Q: The target is a lipoprotein from Burkholderia, possibly just one domain of it.

Target sequence: MANNKLSITNKSASVLSASLNTWGSSDGNASFFQIETGVTETWTRHDSRGYVLYLKQGGSEEPFYVVTGSNITFVSMSNVVDNGQLIKPVSAPVPSRADVSVAK

Starting minibinder: RSSNKLVIVFDMLAIRDGREVKLEIAENRLGKKISYFVWENNYAVAKFKSLEEALEYIEEDLLQ

Modelled complex:
């Protein structure tokens, strides 16, 4: 299950920019890599916790929760699959009962 | 300047749904943008633009 590698394959029609975080003083490359269509990028990480993968494409930039051992397929910002499971970006929670009444 | 670095700036232990959980706030500096990720155990559950919002989320939504 767990290993110290994480990969993403770009199955979209455009270049994908991706960055995997580093924690605190840990070594590693947290730069954005440009990933061409059909190409797989791989990171090695050694911390015993999850990571944030930032994905950028077409003016969108979104963070995703990922772990070492994730094999990710990127199709679009709304279709990111991690080991066969669709994942969504980490976002601020939206109030379930936003004040959308006619009160003004 | 760090890119996509996360540093823990707050943590606590809490009881949620009868289980002990570790709640953390990780500061993320992405270029000039600063974000605060709230973590429950090792899972990132929310992102905010300020530490105050992240702390309020913990108090109002996770500890309720």
């Amino acid at each position: 299950m767990a290993n110290n590698k994480l990969s993403i394959t770009n199955k979209s029609a455009s270049v994908l920019s991706a960055s995997l975080n580093t924690w605190g003083s840990s070594d590693g490359n947290a730069s954005f890599f440009q990933i061409e269509t059909g190409v797989t990028e791989t990171w090695t990480r050694h911390d015993s916790r999850g990571y944030v993968l930032y994905l950028k494409q077409g003016g969108s930039e979104e963070p995703f929760y990922v772990v070492t051992g994730s094999n990710i397929t990127f199709v679009s910002m709304s279709n990111v699959v991690d080991n066969g499971q669709l994942i969504k970006p980490v976002s601020a929670p939206v109030p379930s009962r936003a004040d959308v009444s006619v009160a003004k | 300047r760090s890119s996509n670095k996360l540093v823990i700036v707050f943590d606590m232990l809490a009881i949620r749904d009868g289980r002990e959980v570790k709640l953390e706030i990780a500061e993320n500096r992405l270029g000039k943008k600063i974000s605060y990720f709230v973590w429950e155990n090792n899972y990132a559950v929310a992102k905010f633009k300020s530490l105050e919002e992240a702390l309020e989320y913990i108090e109002e939504d996770l500890l309720q």

A: Every structure and binding outcome here is a prediction, with no measurement behind it.

Q: The first design is N4H+A46K. Binder N4 hydrogen-bonds to target S19 and T22, and binder A46 rests on target P93. Are the edits predicted to be tolerated without loss of affinity?

A: No, predicted affinity falls. H4 reaches more of the target but loses the hydrogen bonds to S19, while K46 gives up the P93 contact. Either loss could be responsible.

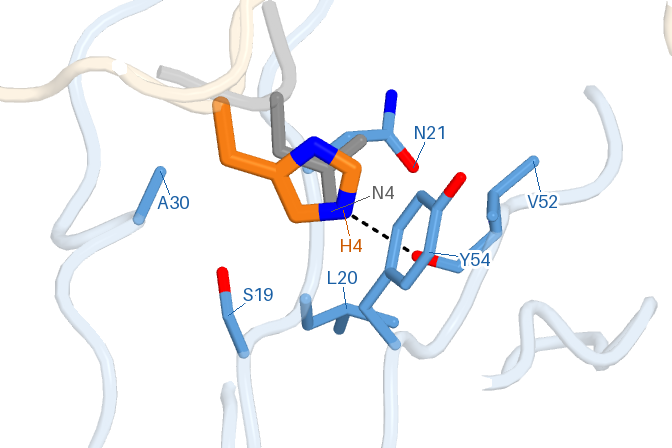
N4H near target S19, N21, V52 and Y54, with the old side chain gray, the new one orange and target residues blue. Each close-up shows one of several predicted models, with close polar atoms joined by dashes; the discussion ignores those that don't recur across predictions.

Q: In W39S+K47R, binder W39 lies against target W23, G50, Y51, V52 and Y65, and binder K47 against target P63, V90 and S91. Is this a poorer predicted binder than the starting design?

A: Yes, poorer. S39 only grazes Y65, and R47 loses V90. Removing a large ring from a mostly hydrophobic patch is the likelier cause.

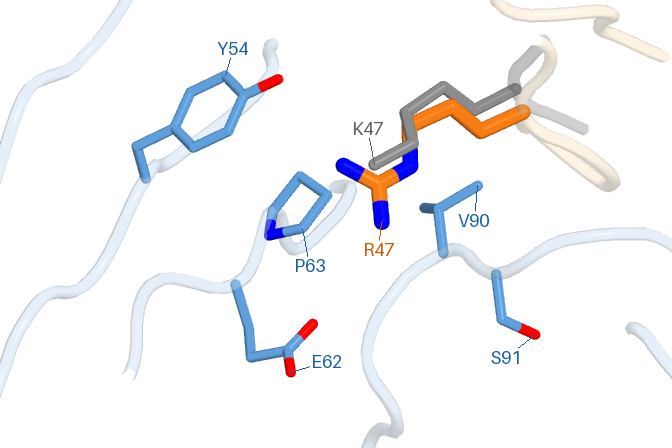
K47R near target P63, V90 and S91.

Q: Next is I8Y+Y57M. Binder I8 touches target W23, and binder Y57 touches target P93. Does predicted binding go up, go down or stay flat?

A: Flat. Y8 keeps W23 and adds a hydrogen bond to target R49, while M57 leaves the interface. The effects may cancel, or both may be small.

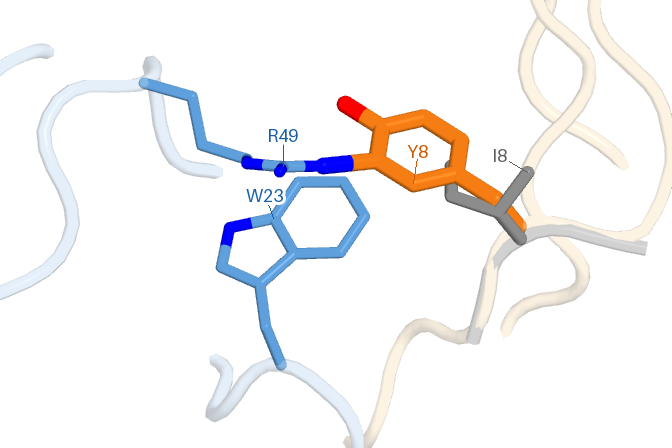
I8Y beside target W23 and R49.

Q: In K5I+Y43E, binder K5 hydrogen-bonds to the backbone of target G24, and binder Y43 leans on target Y65. What is predicted for complex formation?

A: It is favored, and this design becomes the current lead. I5 still touches G24, without the hydrogen bond, and E43 still touches Y65. The contacts do not explain the gain.

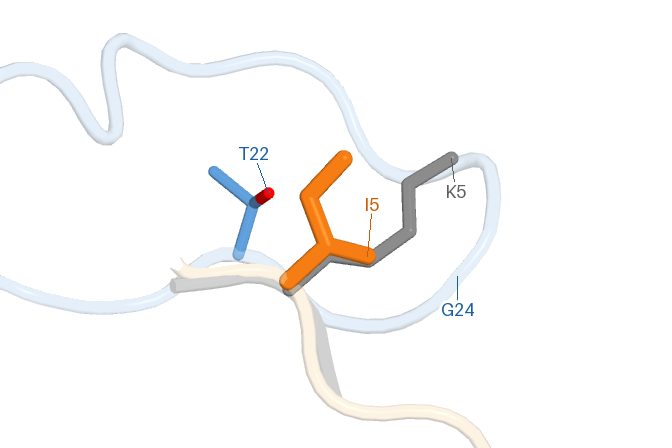
K5I beside target T22 and G24.

Q: With I8V+F48W, the edited binder residues start out against target W23 and P93, respectively. Is stronger binding expected?

A: No, the prediction is about neutral. V8 retains W23, and W48 covers target A92 as well as P93. Both sites seem to allow some variation in size.

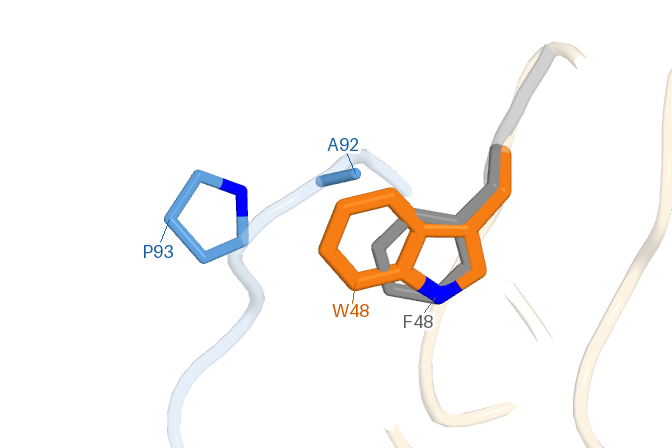
F48W beside target A92 and P93.

Q: Binder E24 forms a salt bridge with target R49. Is E24K tolerated in the model?

A: No, predicted affinity drops. K24 makes no lasting contact, and binder N42 also loses touch with R49. That arginine apparently needs an opposite charge facing it.

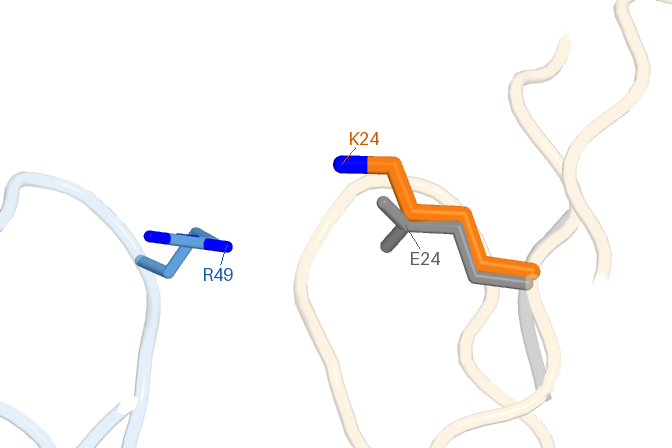
E24K near target R49.

Q: Now L6Y+I8W. Binder L6 meets target N21, W23 and V52, with backbone hydrogen bonds to T22 and G24, and binder I8 touches W23. Is this predicted to bind more poorly than the current lead?

A: Yes, far more poorly. Y6 loses those backbone bonds, W8 reaches target R49, and binder E24's salt bridge disappears. The added bulk may disrupt the fit, though an earlier design accommodated tyrosine at position 8.

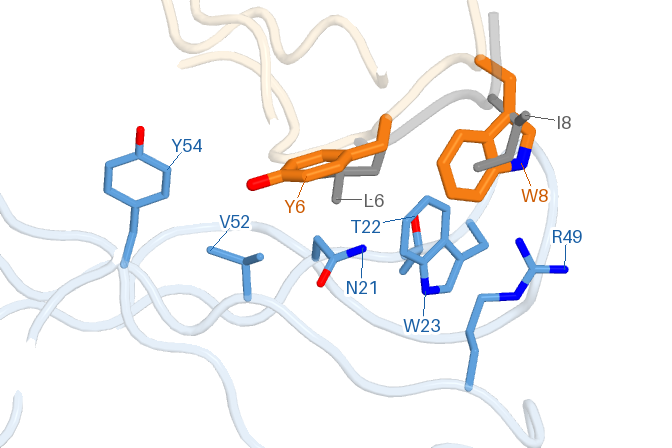
L6Y+I8W near target N21, W23, R49 and V52.

Q: In N4D+F37M, binder N4 bonds to target S19 and T22, and binder F37 sits among target V52, Y54, P63 and V90. Is predicted binding up, down or flat?

A: Down sharply. The model cannot place the binder reliably, so new contacts are unknown. Aspartate lacks asparagine's hydrogen-bond donor and methionine lacks the flat ring, and either could matter.

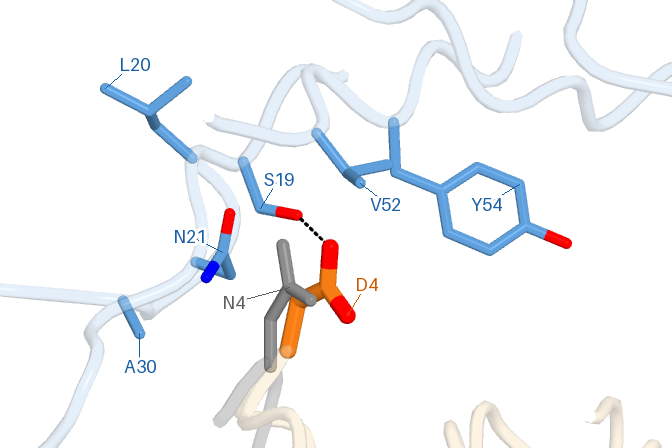
N4D near target S19, N21 and V52.

Q: N4Y+I5Q replaces that same asparagine and binder I5, which touches target G24. How does complex formation fare in the prediction?

A: It is strongly disfavored. Q5 keeps the G24 contact, but Y4 loses the hydrogen bonds to target S19, and binder L6 loses its backbone bond to G24. The tyrosine may be too large for this loop's fit.

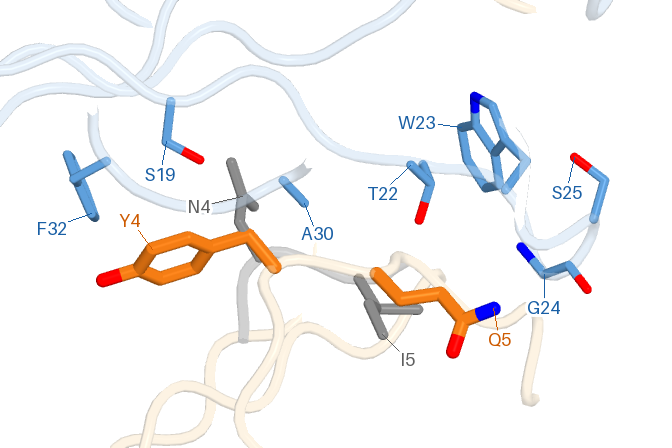
N4Y+I5Q near target S19, T22, G24 and A30.

Q: In E24Y+N42Q, binder E24 pairs with target R49, while binder N42 touches R49 and bonds through its backbone to target Y65. Are these edits expected to strengthen binding?

A: No, they probably weaken it. Q42 keeps the Y65 bond, but neither new residue holds R49. As with E24K, the missing salt bridge is a plausible cause.

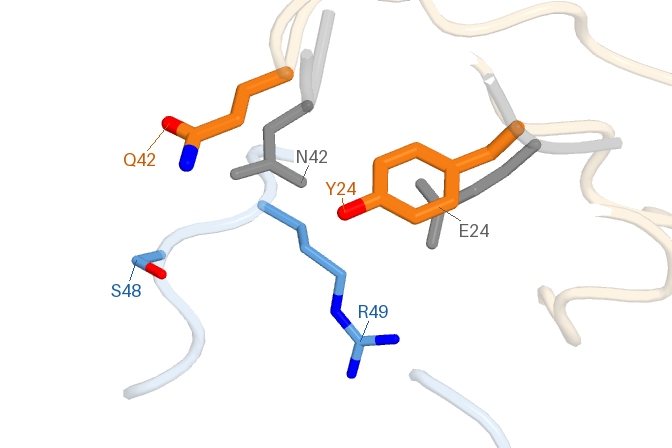
E24Y+N42Q near target S48 and R49.

Q: N4L+W39F changes the binder's asparagine at target S19 and its tryptophan spanning target W23 to Y65. Does predicted affinity hold up?

A: No, it falls steeply. L4 touches target V52 and Y54 but no longer hydrogen-bonds to S19, and F39 retains only W23. Hydrophobic contact may not replace asparagine's polar bonds, and the smaller ring covers much less of the patch.

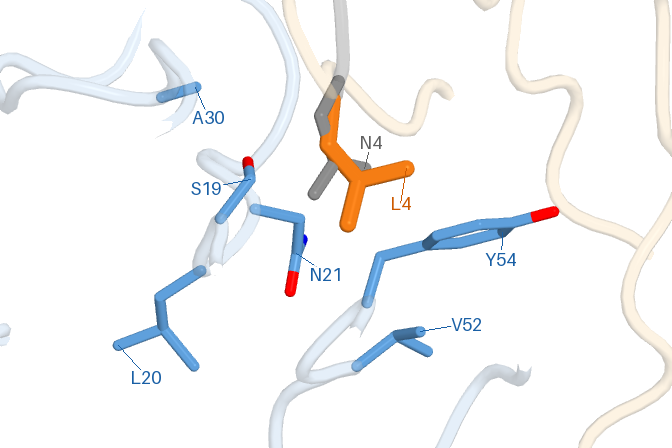
N4L near target S19, N21, V52 and Y54.

Q: Binder S3 has no consistent contact with the target. Is S3K a poorer predicted binder than the current lead?

A: No, a better one, and S3K is carried forward. K3 reaches target A30, so its longer side chain probably extends the interface.

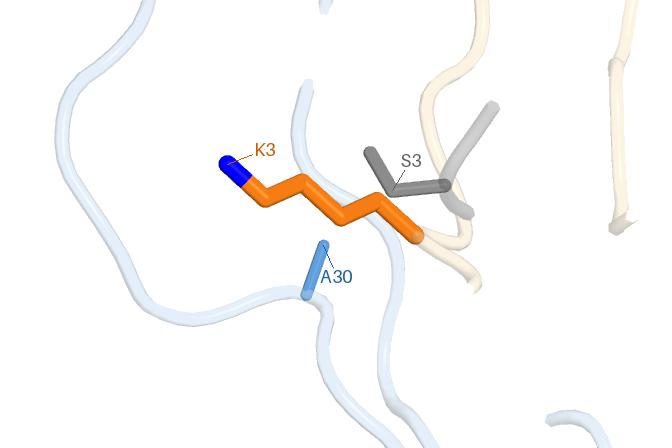
S3K beside target A30.

Q: Binder E43 rests against target Y65. With E43D, is predicted binding up, down or flat?

A: Down. D43 still touches Y65 and has the same charge, so the contacts give no clear reason. Aspartate's poor fit in strands might contribute.

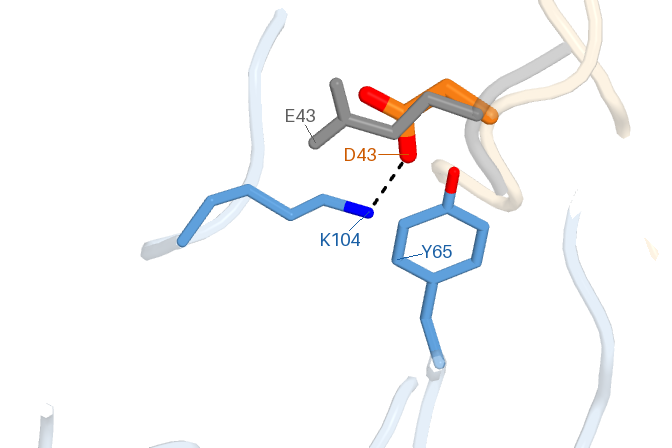
E43D near target Y65 and K104.

Q: W39V+E43D edits the binder's broadly engaged tryptophan and its glutamate, both of which touch target Y65. What is the forecast for complex formation?

A: It is heavily disfavored. V39 keeps only Y65, D43 hardly reaches it, and binder E24's salt bridge is lost. The predicted drop exceeds that of E43D alone, which points to the loss of the tryptophan.

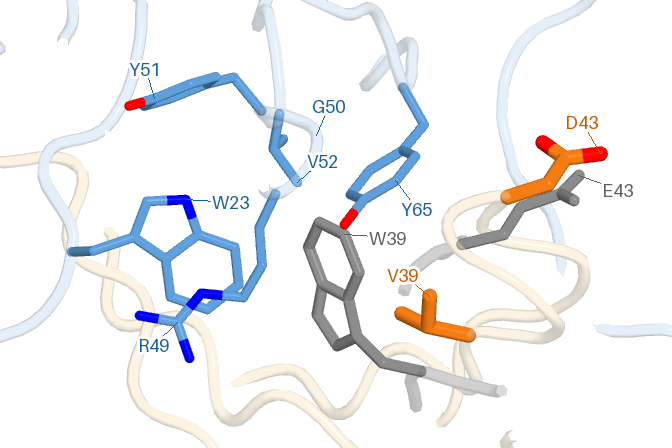
W39V+E43D near target W23, V52 and Y65.

Q: Binder E53, in the helix, makes no regular target contact. Is E53L expected to strengthen binding?

A: No, it is probably neutral. L53 also stays clear of the target, and the current lead stands.

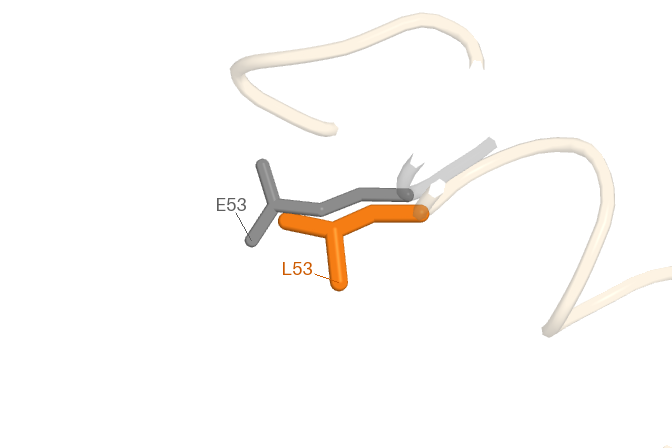
E53L, with no target residue close enough to be drawn.

Q: In I5K+V45I, binder I5 now only brushes target T22, G24 and A30, and binder V45 brushes target V90 and S91. Are the edits tolerated in the model?

A: No, predicted affinity declines. K5 regains its hydrogen bond to G24 and I45 stays marginal, but binder N4 loses bonds to the backbone of target A30 and V52. Together with K5I+Y43E, this suggests isoleucine suits position 5, though neither design isolates it.

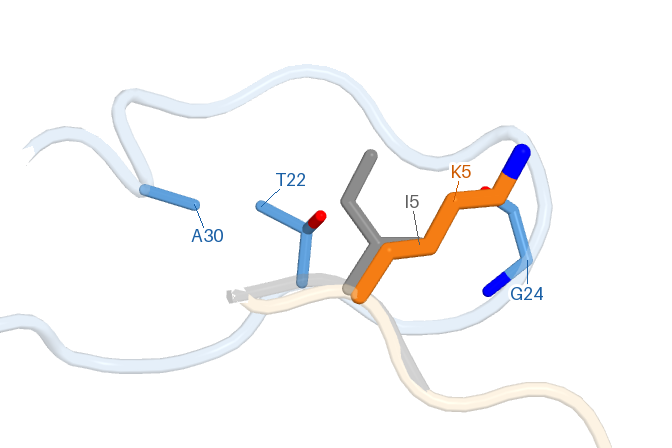
I5K near target T22, G24 and A30.

Q: S35T+E53L combines an edit at binder S35, which grazes target Y54, with one at the non-contacting binder E53. Is it a poorer predicted binder than the current lead?

A: No, it is better and takes the lead. T35 still only grazes Y54, but L53 now meets target P95. Binder V45 gains a backbone bond to target S91, and binder K47 a salt bridge to target E62. Since E53L alone was neutral, T35 seems necessary, perhaps because threonine steadies the strand. Whether it would suffice alone is unknown.

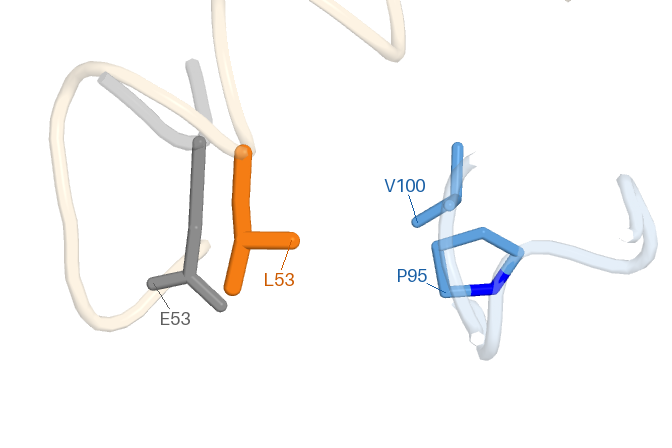
E53L near target P95 and V100.

Q: Which design is best overall?

A: That last one, which carries S3K+K5I+S35T+Y43E+E53L and is predicted to bind far better than the start, with a confidently modelled interface.

Final sequence: RSKNILVIVFDMLAIRDGREVKLEIAENRLGKKITYFVWENNEAVAKFKSLELALEYIEEDLLQ

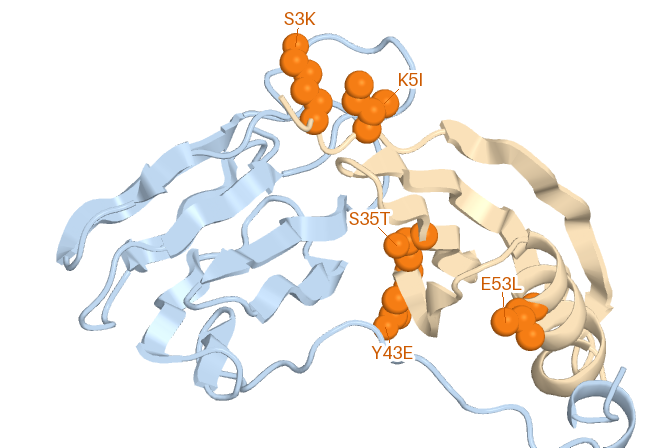
The final complex, with the target pale blue, the binder pale orange and side chains that differ from the start as orange spheres.

Q: What does this target want from a binder?

A: The predictions favor a hydrophobic center, with binder W39, F37 and L6 covering the patch around target W23, V52, Y54 and Y65. Around it they favor polar anchors: asparagine at binder position 4 bonding to the target backbone, glutamate at 24 facing target R49, and K47 pairing with target S91 and E62. At the edges they favor lysine at 3, glutamate over aspartate at 43, and threonine at 35 together with leucine at 53. Positions 8 and 48 look more forgiving.

They disfavor reversing the charge at 24 and, on evidence from paired edits, replacing N4, shrinking W39 or enlarging positions 6 and 8 together.